# A minibinder on the edge of a Nudix hydrolase domain

The surface covered by this binder consisted of an exposed strand, a short helix and the loops around them, all on a Nudix hydrolase domain-containing protein. The binder, 92 residues long, laid its fourth strand alongside the target's.

Here is the target: MVLDQDGSVFLLRSDNVEVGVHWTSPGGGIEPGESPVDGARRELWEETGWTDLVPGPLLCTWEHDFTWHGIPVRQHEHIFLTVGPRRGPLGDVSDVHATDGILGWRWWTAADLADERADAVWPPQLPALLAGVRAKGWPGDGSPGSLPPVEPVDLGYVPNGTGNSTDAARSTAAGQAREGTDV

And here is the starting design: MKLKVRISPQGSKNPDELDIETDELSNLEELAEEILEEYKEFREENPGSIIIIVFPVENDDGIIDMGYMLKIPPDESDEEVKEKIKEILEEI

Structure prediction before any mutation:
Amino acid sequence: MVLDQDGSVFLLRSDNVEVGVHWTSPGGGIEPGESPVDGARRELWEETGWTDLVPGPLLCTWEHDFTWHGIPVRQHEHIFLTVGPRRGPLGDVSDVHATDGILGWRWWTAADLADERADAVWPPQLPALLAGVRAKGWPGDGSPGSLPPVEPVDLGYVPNGTGNSTDAARSTAAGQAREGTDV
Amino acid sequence: MKLKVRISPQGSKNPDELDIETDELSNLEELAEEILEEYKEFREENPGSIIIIVFPVENDDGIIDMGYMLKIPPDESDEEVKEKIKEILEEI
């Protein structure tokens, strides 16, 4: 999870059958003999081309279910926090994105994360966790010695239904705005 | 503000990429048609899946706040490709 100097966060766009279109931190699977933090460093580099960032403290852990190439998978995830300059991905990341099912990237402000019309951020607790670390002084000046400590949060298992499905959110908004009319 | 459009083949280790600069002031239908025509020409030289990335360029130092990507299979119809392009442009 990368914050810029204004506290905006870099997220990747995905689309799956469980949640629909959603945004999440750069990341991926841990390789044999790799620690969670080393995996996060490698995946950040692979998905952004940024070679100058090192994962900072653990922000949260969580589990979720999704379908990968027709196979149901339960994934346990670690989200680490770091600071970096506002920039786009570097080098030729498009093949990595296409292979991983990544459909784009965006820097999200606190206002963007609060917009109820935006696509879902996953895990759904992420906006609140980021607001908490900003309130404590993140991103600071980017110096490792100036950053306040982070108390990691175990979110546990996050069911797809409680994570606010994009289809369910769109149906609810359409029902409110178009009450009494059907398509 | 200007939009950059990158078109590249998926899976090539050393791809021939096409970079296009477009004017955001065009209407959405005309812009999607322009991108579709460039994709169609690129497809003739590049069989297989094709990647289209659309992203705004906000200033002279090339800072990119967002980019949206399509992966297009080789047998997708031109109309479906155009609709997917329009959907991305609406996100921007």

Every structure and binding outcome you will meet was computed, and none was measured. Each variant was compared with the best design up to that point, the parent sequence. To keep the chains apart, I will spell out the binder's residues and give the target's three-letter names.

## Glutamate 17 to arginine, isoleucine 64 to proline

We begin with isoleucine 64, which rested on the target's Trp105 from a loop, and glutamate 17, which had no regular partner. The variant scored below the parent. Proline still met Trp105 and arginine grazed Asp92, but isoleucines 51 and 53 lost Ala98 and Trp105, respectively, which may explain the drop.

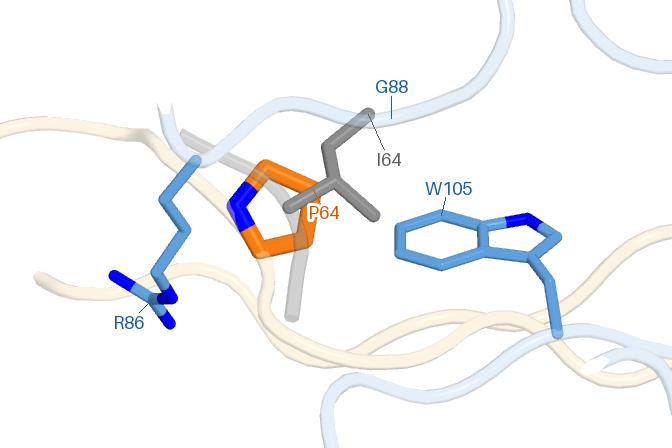
Isoleucine 64 to proline near Arg86, Gly88 and Trp105, with the old side chain gray, the new one orange and target residues blue. Dashes in these pictures mark polar contacts in a single prediction; the text counts only contacts that most of the models share.

## Glutamine 10 to asparagine, isoleucine 64 to phenylalanine

Glutamine 10, in another loop, brushed Asp95 and Ala98, while isoleucine 64 lay against Trp105. Predicted binding was greatly reduced, and no reliable pose emerged. The ring may have crowded that spot, though either mutation could have been responsible.

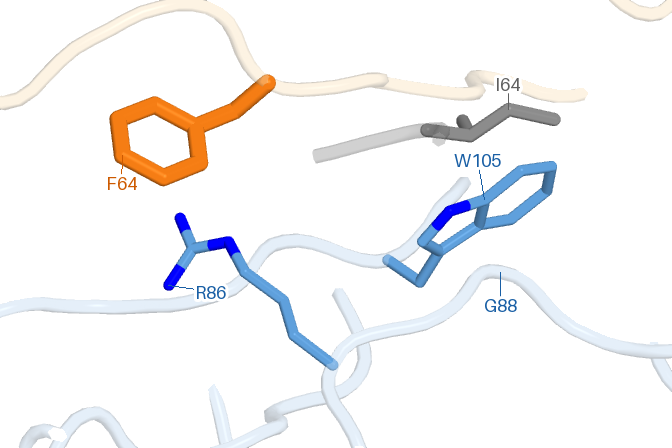
Isoleucine 64 to phenylalanine, overlaid on the parent pose, with Arg86, Gly88 and Trp105.

## Isoleucine 53 to threonine, isoleucine 64 to alanine, methionine 66 to asparagine

Both isoleucines touched Trp105, and methionine 66 leaned on Arg106. This trio was predicted to be deleterious. Alanine and asparagine kept their partners, but threonine did not, and isoleucine 51 left Ser94 and Ala98. Smaller side chains probably buried less nonpolar surface.

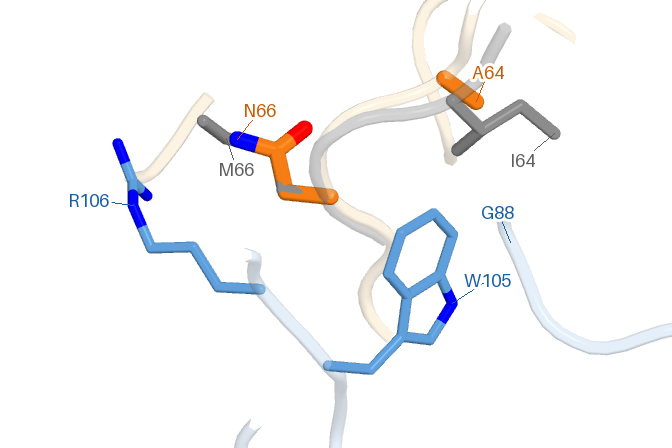
Isoleucine 64 to alanine and methionine 66 to asparagine, with Gly88, Trp105 and Arg106.

## Isoleucine 51 to glutamate, glutamate 91 to alanine

On the third strand, isoleucine 51 covered Ser94 and Ala98; on the second helix, glutamate 91 sat near the similarly charged Asp119. The variant scored far below the parent and could not be placed with confidence. Burying a charge against the target's helix was one plausible cause.

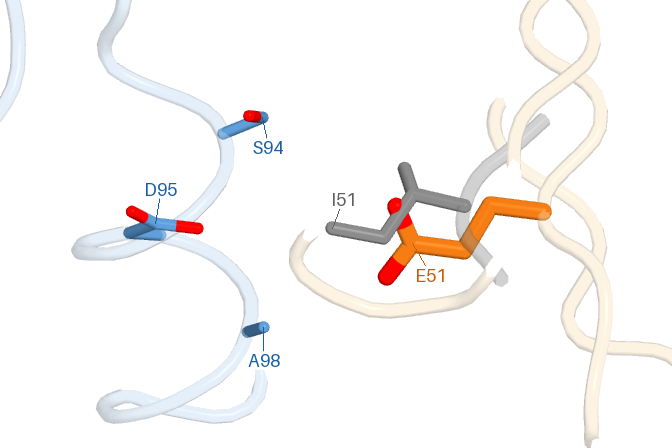
Isoleucine 51 to glutamate beside Ser94, Asp95 and Ala98.

## Glutamine 10 to phenylalanine, glycine 67 to serine

Glycine 67, in the fourth strand, shared a backbone hydrogen bond with Trp105, and glutamine 10 skimmed Asp95 and Ala98. Together the mutations were predicted to be strongly deleterious. The pose became uncertain, leaving no contacts to explain why.

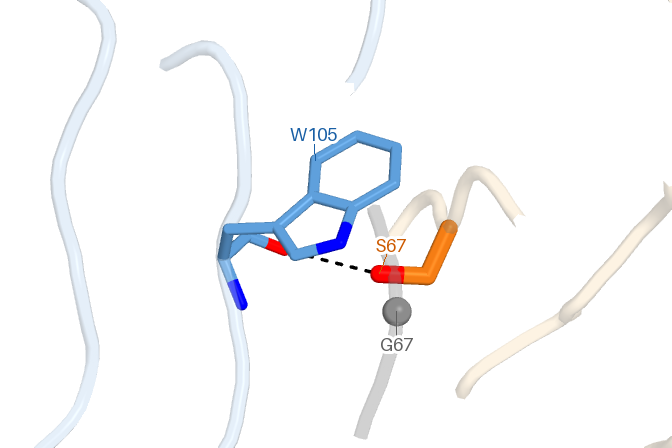
Glycine 67 to serine next to Trp105.

## Isoleucine 53 to proline, tyrosine 68 to leucine, glutamate 91 to lysine

Tyrosine 68 nestled against Arg13 and Trp23, isoleucine 53 met Trp105, and glutamate 91 lay near Asp119. Predicted binding was essentially unchanged, so the parent stayed. Proline lost contact, leucine touched only lightly, and the new lysine approached the positive Arg13. Although isoleucine 51 left Ala98, lysine 71 gained packing and a hydrogen bond there, perhaps offsetting the losses.

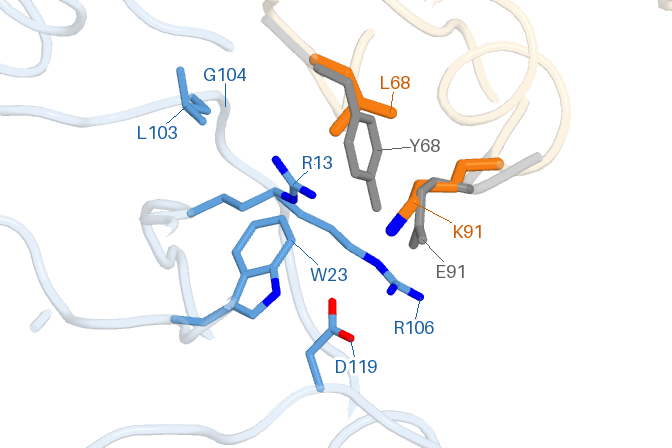
Tyrosine 68 to leucine and glutamate 91 to lysine, with Arg13, Trp23, Arg106 and Asp119.

## Aspartate 65 to tryptophan, glycine 67 to tryptophan

Now consider aspartate 65, which formed a salt bridge with Arg86 and paired its backbone with Trp107, as glycine 67 did with Trp105. This variant scored far below the parent, with no dependable pose. Two large rings probably obstructed the strand pairing, and the acid was gone as well.

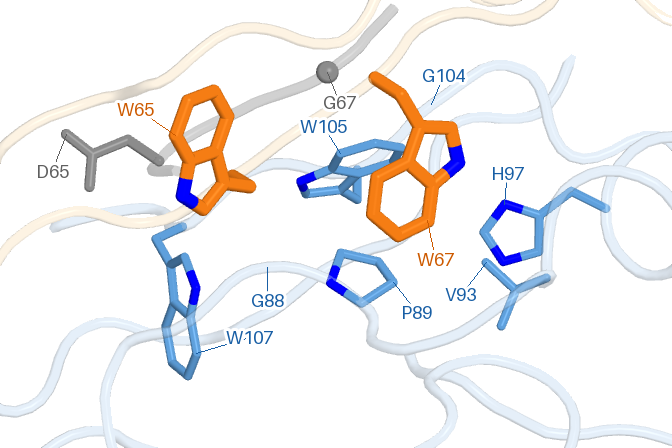
Aspartate 65 and glycine 67 to tryptophan, overlaid on the parent pose, with His97, Trp105 and Trp107.

## Isoleucine 53 to phenylalanine, aspartate 65 to tryptophan

Isoleucine 53 touched Trp105, while aspartate 65 held Arg86 and Trp107. Predicted binding was sharply reduced, and again no convincing complex formed. Tryptophan 65 was common to this variant and the previous one, making the lost salt bridge a suspect.

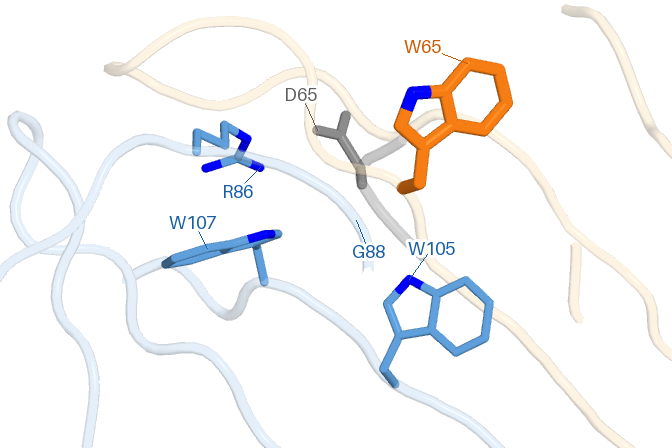
Aspartate 65 to tryptophan, overlaid on the parent pose, with Arg86, Trp105 and Trp107.

## Glutamine 10 to tryptophan, aspartate 65 to serine, methionine 66 to isoleucine

The original residues respectively grazed Asp95 and Ala98, bridged to Arg86, and leaned on Arg106. The combination scored below the parent. Tryptophan settled onto Asp95 and Ala98, isoleucine kept Arg106, and glutamate 91 gained a salt bridge to Arg13. Serine, however, offered Arg86 only a hydrogen bond, likely a poor substitute for a charge.

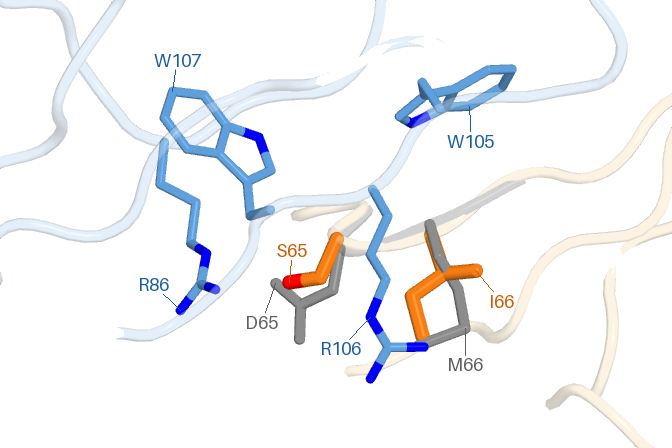
Aspartate 65 to serine and methionine 66 to isoleucine, with Arg86, Arg106 and Trp107.

## Methionine 66 to isoleucine, lysine 71 to glutamate

Methionine 66 lay on Arg106, and lysine 71 just reached Ala98. The pair was predicted to be highly deleterious, and the pose was unreliable. Since isoleucine 66 had just been compatible with a pose, I would suspect the charge reversal at 71.

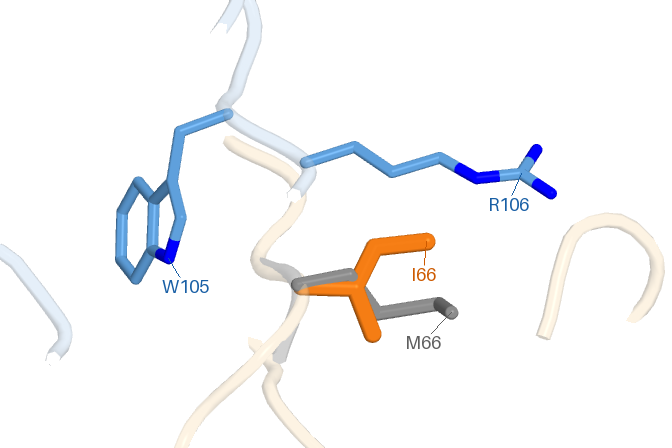
Methionine 66 to isoleucine beside Trp105 and Arg106.

## Glutamate 17 to lysine, methionine 69 to asparagine

Methionine 69 fitted against His97, Ala98 and Leu103, also pairing with the Leu103 backbone; glutamate 17 had no partner. Predicted binding was reduced. Asparagine kept Leu103 and hydrogen-bonded to His97, and glutamate 91 bridged to Arg13, while lysine 17 made no lasting contact. Ala98 dropped away from position 69, suggesting that this niche preferred a nonpolar side chain.

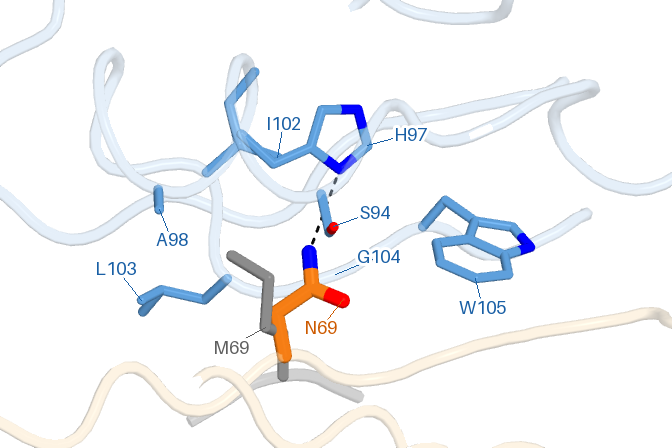
Methionine 69 to asparagine among His97, Ala98 and Leu103.

## Proline 9 to valine, isoleucine 64 to proline, glycine 67 to serine

Proline 9, on the first strand, had no target partner, whereas positions 64 and 67 both engaged Trp105. The variant scored above the parent and replaced it. Proline 64 now met Gly88 as well as Trp105, serine added packing to its backbone bond with Trp105, and lysine 71 hydrogen-bonded to the Ala98 backbone. These gains apparently outweighed the contacts lost by isoleucines 51 and 53. Valine made none. Notice that proline 64 and serine 67 had each appeared in lower-scoring variants, so their companions mattered.

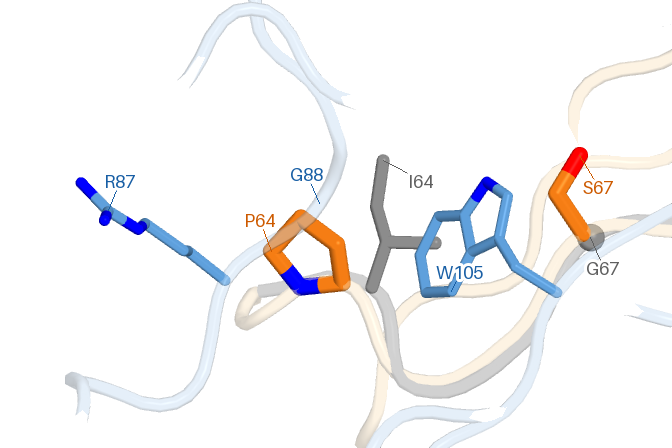
Isoleucine 64 to proline and glycine 67 to serine, with Arg87, Gly88 and Trp105.

## Arginine 6 to lysine, methionine 69 to leucine

In the new parent, methionine 69 touched Ser94, His97, Ala98 and Leu103, while arginine 6 had no steady contact. Predicted binding was improved, and both mutations were carried forward. Leucine kept Ser94 and Leu103, isoleucine 52 picked up Ala98, and lysine 6 found no partner. A shorter nonpolar side chain may have let the helix settle differently.

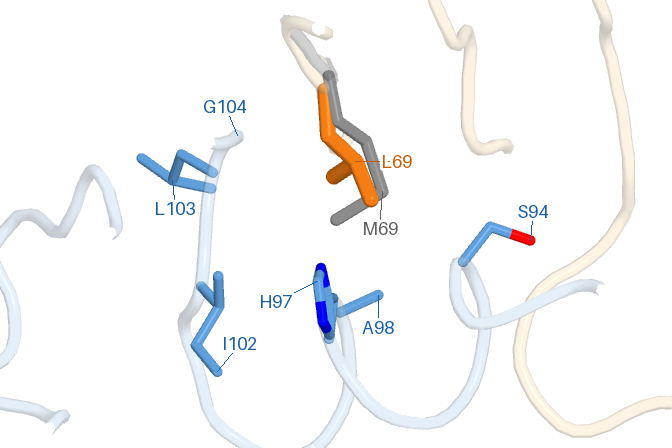
Methionine 69 to leucine among Ser94, His97, Ala98 and Leu103.

## Glycine 11 to lysine, aspartate 65 to phenylalanine, serine 67 to methionine

Glycine 11 bonded through its backbone to Asp95, aspartate 65 held Arg86, and serine 67 lay on Trp105. The variant scored far below the parent. All three backbone bonds survived, phenylalanine packed against Trp107, and methionine against Gly104 and Trp105. The extra packing apparently could not replace the salt bridge.

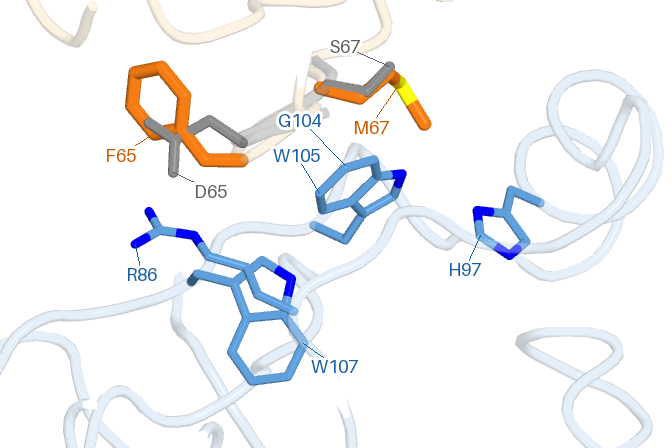
Aspartate 65 to phenylalanine and serine 67 to methionine, with Arg86, Trp105 and Trp107.

## Serine 8 to methionine, tyrosine 68 to glutamate

By now tyrosine 68 hydrogen-bonded to Arg106 besides covering Arg13 and Trp23; serine 8 grazed Ser94. These mutations were predicted to be strongly deleterious. Glutamate formed a salt bridge with Arg13, methionine met Ser94, and proline 64 reached Arg87. Losing Trp23 and Arg106 at position 68 probably cost more.

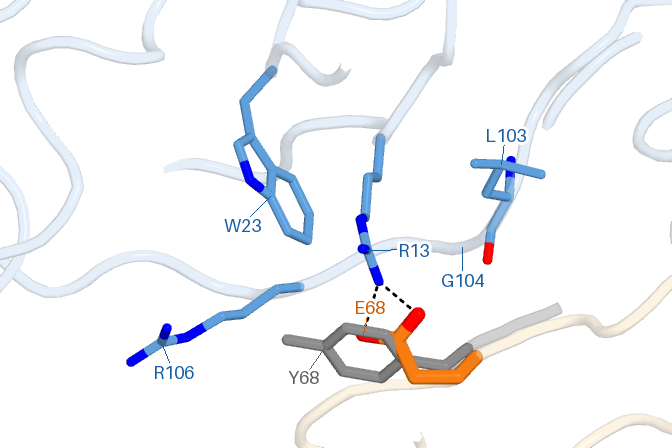
Tyrosine 68 to glutamate near Arg13, Trp23 and Arg106.

## Aspartate 65 to glutamine, serine 67 to glutamate, glutamate 91 to leucine

Aspartate 65 bridged to Arg86, serine 67 engaged Trp105, and glutamate 91 brushed Arg106. Predicted binding was reduced. Glutamate 67 added a hydrogen bond to Trp105 and leucine skimmed Arg13, but glutamine only hydrogen-bonded to Arg86, again pointing to the missing charge.

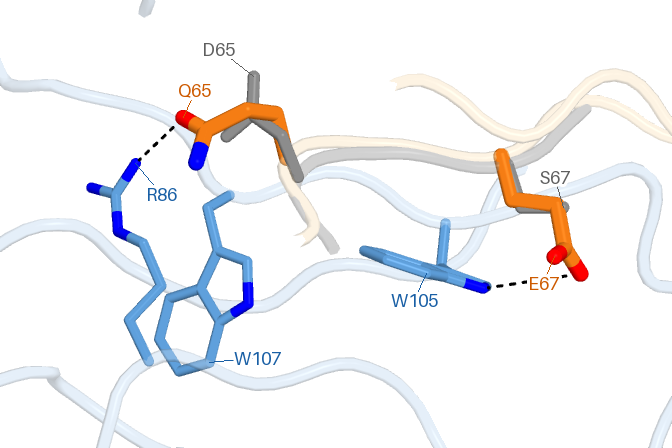
Aspartate 65 to glutamine and serine 67 to glutamate, with Arg86, Trp105 and Trp107.

## Aspartate 65 to asparagine, tyrosine 68 to arginine

The aspartate held Arg86, and the tyrosine spanned Arg13, Trp23 and Arg106. The variant scored below the parent. Asparagine kept just a hydrogen bond to Arg86, and proline 64 shifted from Gly88 to Arg87. Arginine bonded to the Leu103 backbone but pressed against Arg13, so repulsion may have compounded the lost salt bridge.

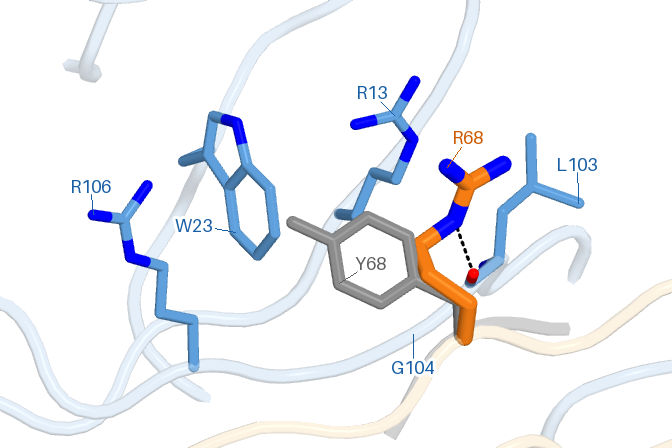
Tyrosine 68 to arginine near Arg13, Trp23, Leu103 and Arg106.

## Glutamate 17 to arginine, glutamate 91 to aspartate

In this parent, glutamate 17 sat near the acidic Asp92, and glutamate 91 only just reached Arg106. The pair was predicted to be beneficial and was kept. Aspartate 91 gained a salt bridge and a backbone hydrogen bond with Arg106, a likely contributor. Arginine 17 had no steady contact but removed a like-charge pairing, although aspartate 16 now approached Asp92.

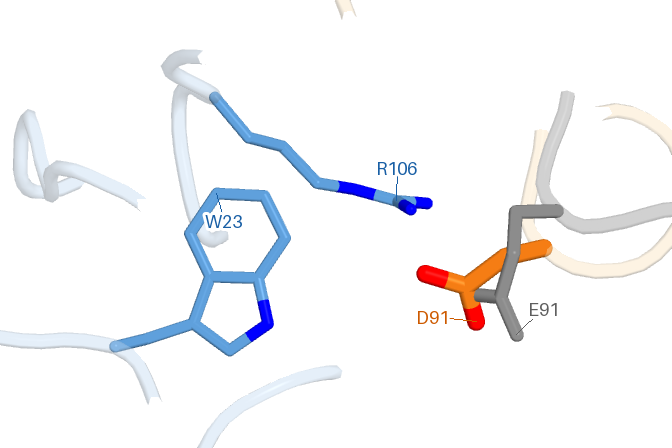
Glutamate 91 to aspartate beside Trp23 and Arg106.

## What this target wanted

That last variant was the best overall, scoring far above the start with a confidently predicted interface. It carried lysine 6, valine 9, arginine 17, proline 64, serine 67, leucine 69 and aspartate 91.

Here is its sequence: MKLKVKISVQGSKNPDRLDIETDELSNLEELAEEILEEYKEFREENPGSIIIIVFPVENDDGIPDMSYLLKIPPDESDEEVKEKIKEILEDI

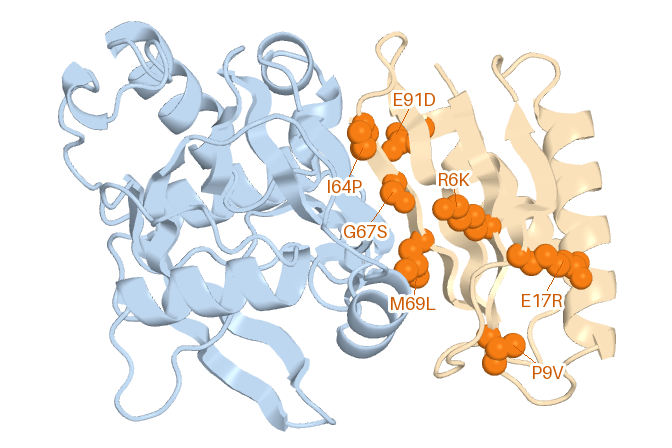
The final complex, with the target pale blue, the binder pale orange and side chains differing from the start as orange spheres.

No mutation was tested alone, so the lessons are inferences. The predictions favored a strand whose positions 65, 67 and 69 paired with the backbones of Trp107, Trp105 and Leu103. Along it they favored aspartate 65 for Arg86, methionine 66 against Arg106, a small serine 67 on Trp105, and a nonpolar leucine 69 between the target's helix and Leu103. Tyrosine 68 suited Arg13, Trp23 and Arg106, though leucine was tolerated in one combination.

Around the strand, they favored a compact proline 64 on Gly88 and Trp105, and aspartate 91 on Arg106. Glutamine 10 bonded to Thr99, glycine 11 to Asp95, and isoleucine 52 and lysine 71 met Ala98.

As for what to avoid, the predictions went against variants with a charge at 68, an acid at 51 or 71, a polar residue at 69, or a large ring at 64 or 67. Most consistently, every variant that gave up aspartate 65 scored below its parent, even when it gained contacts elsewhere.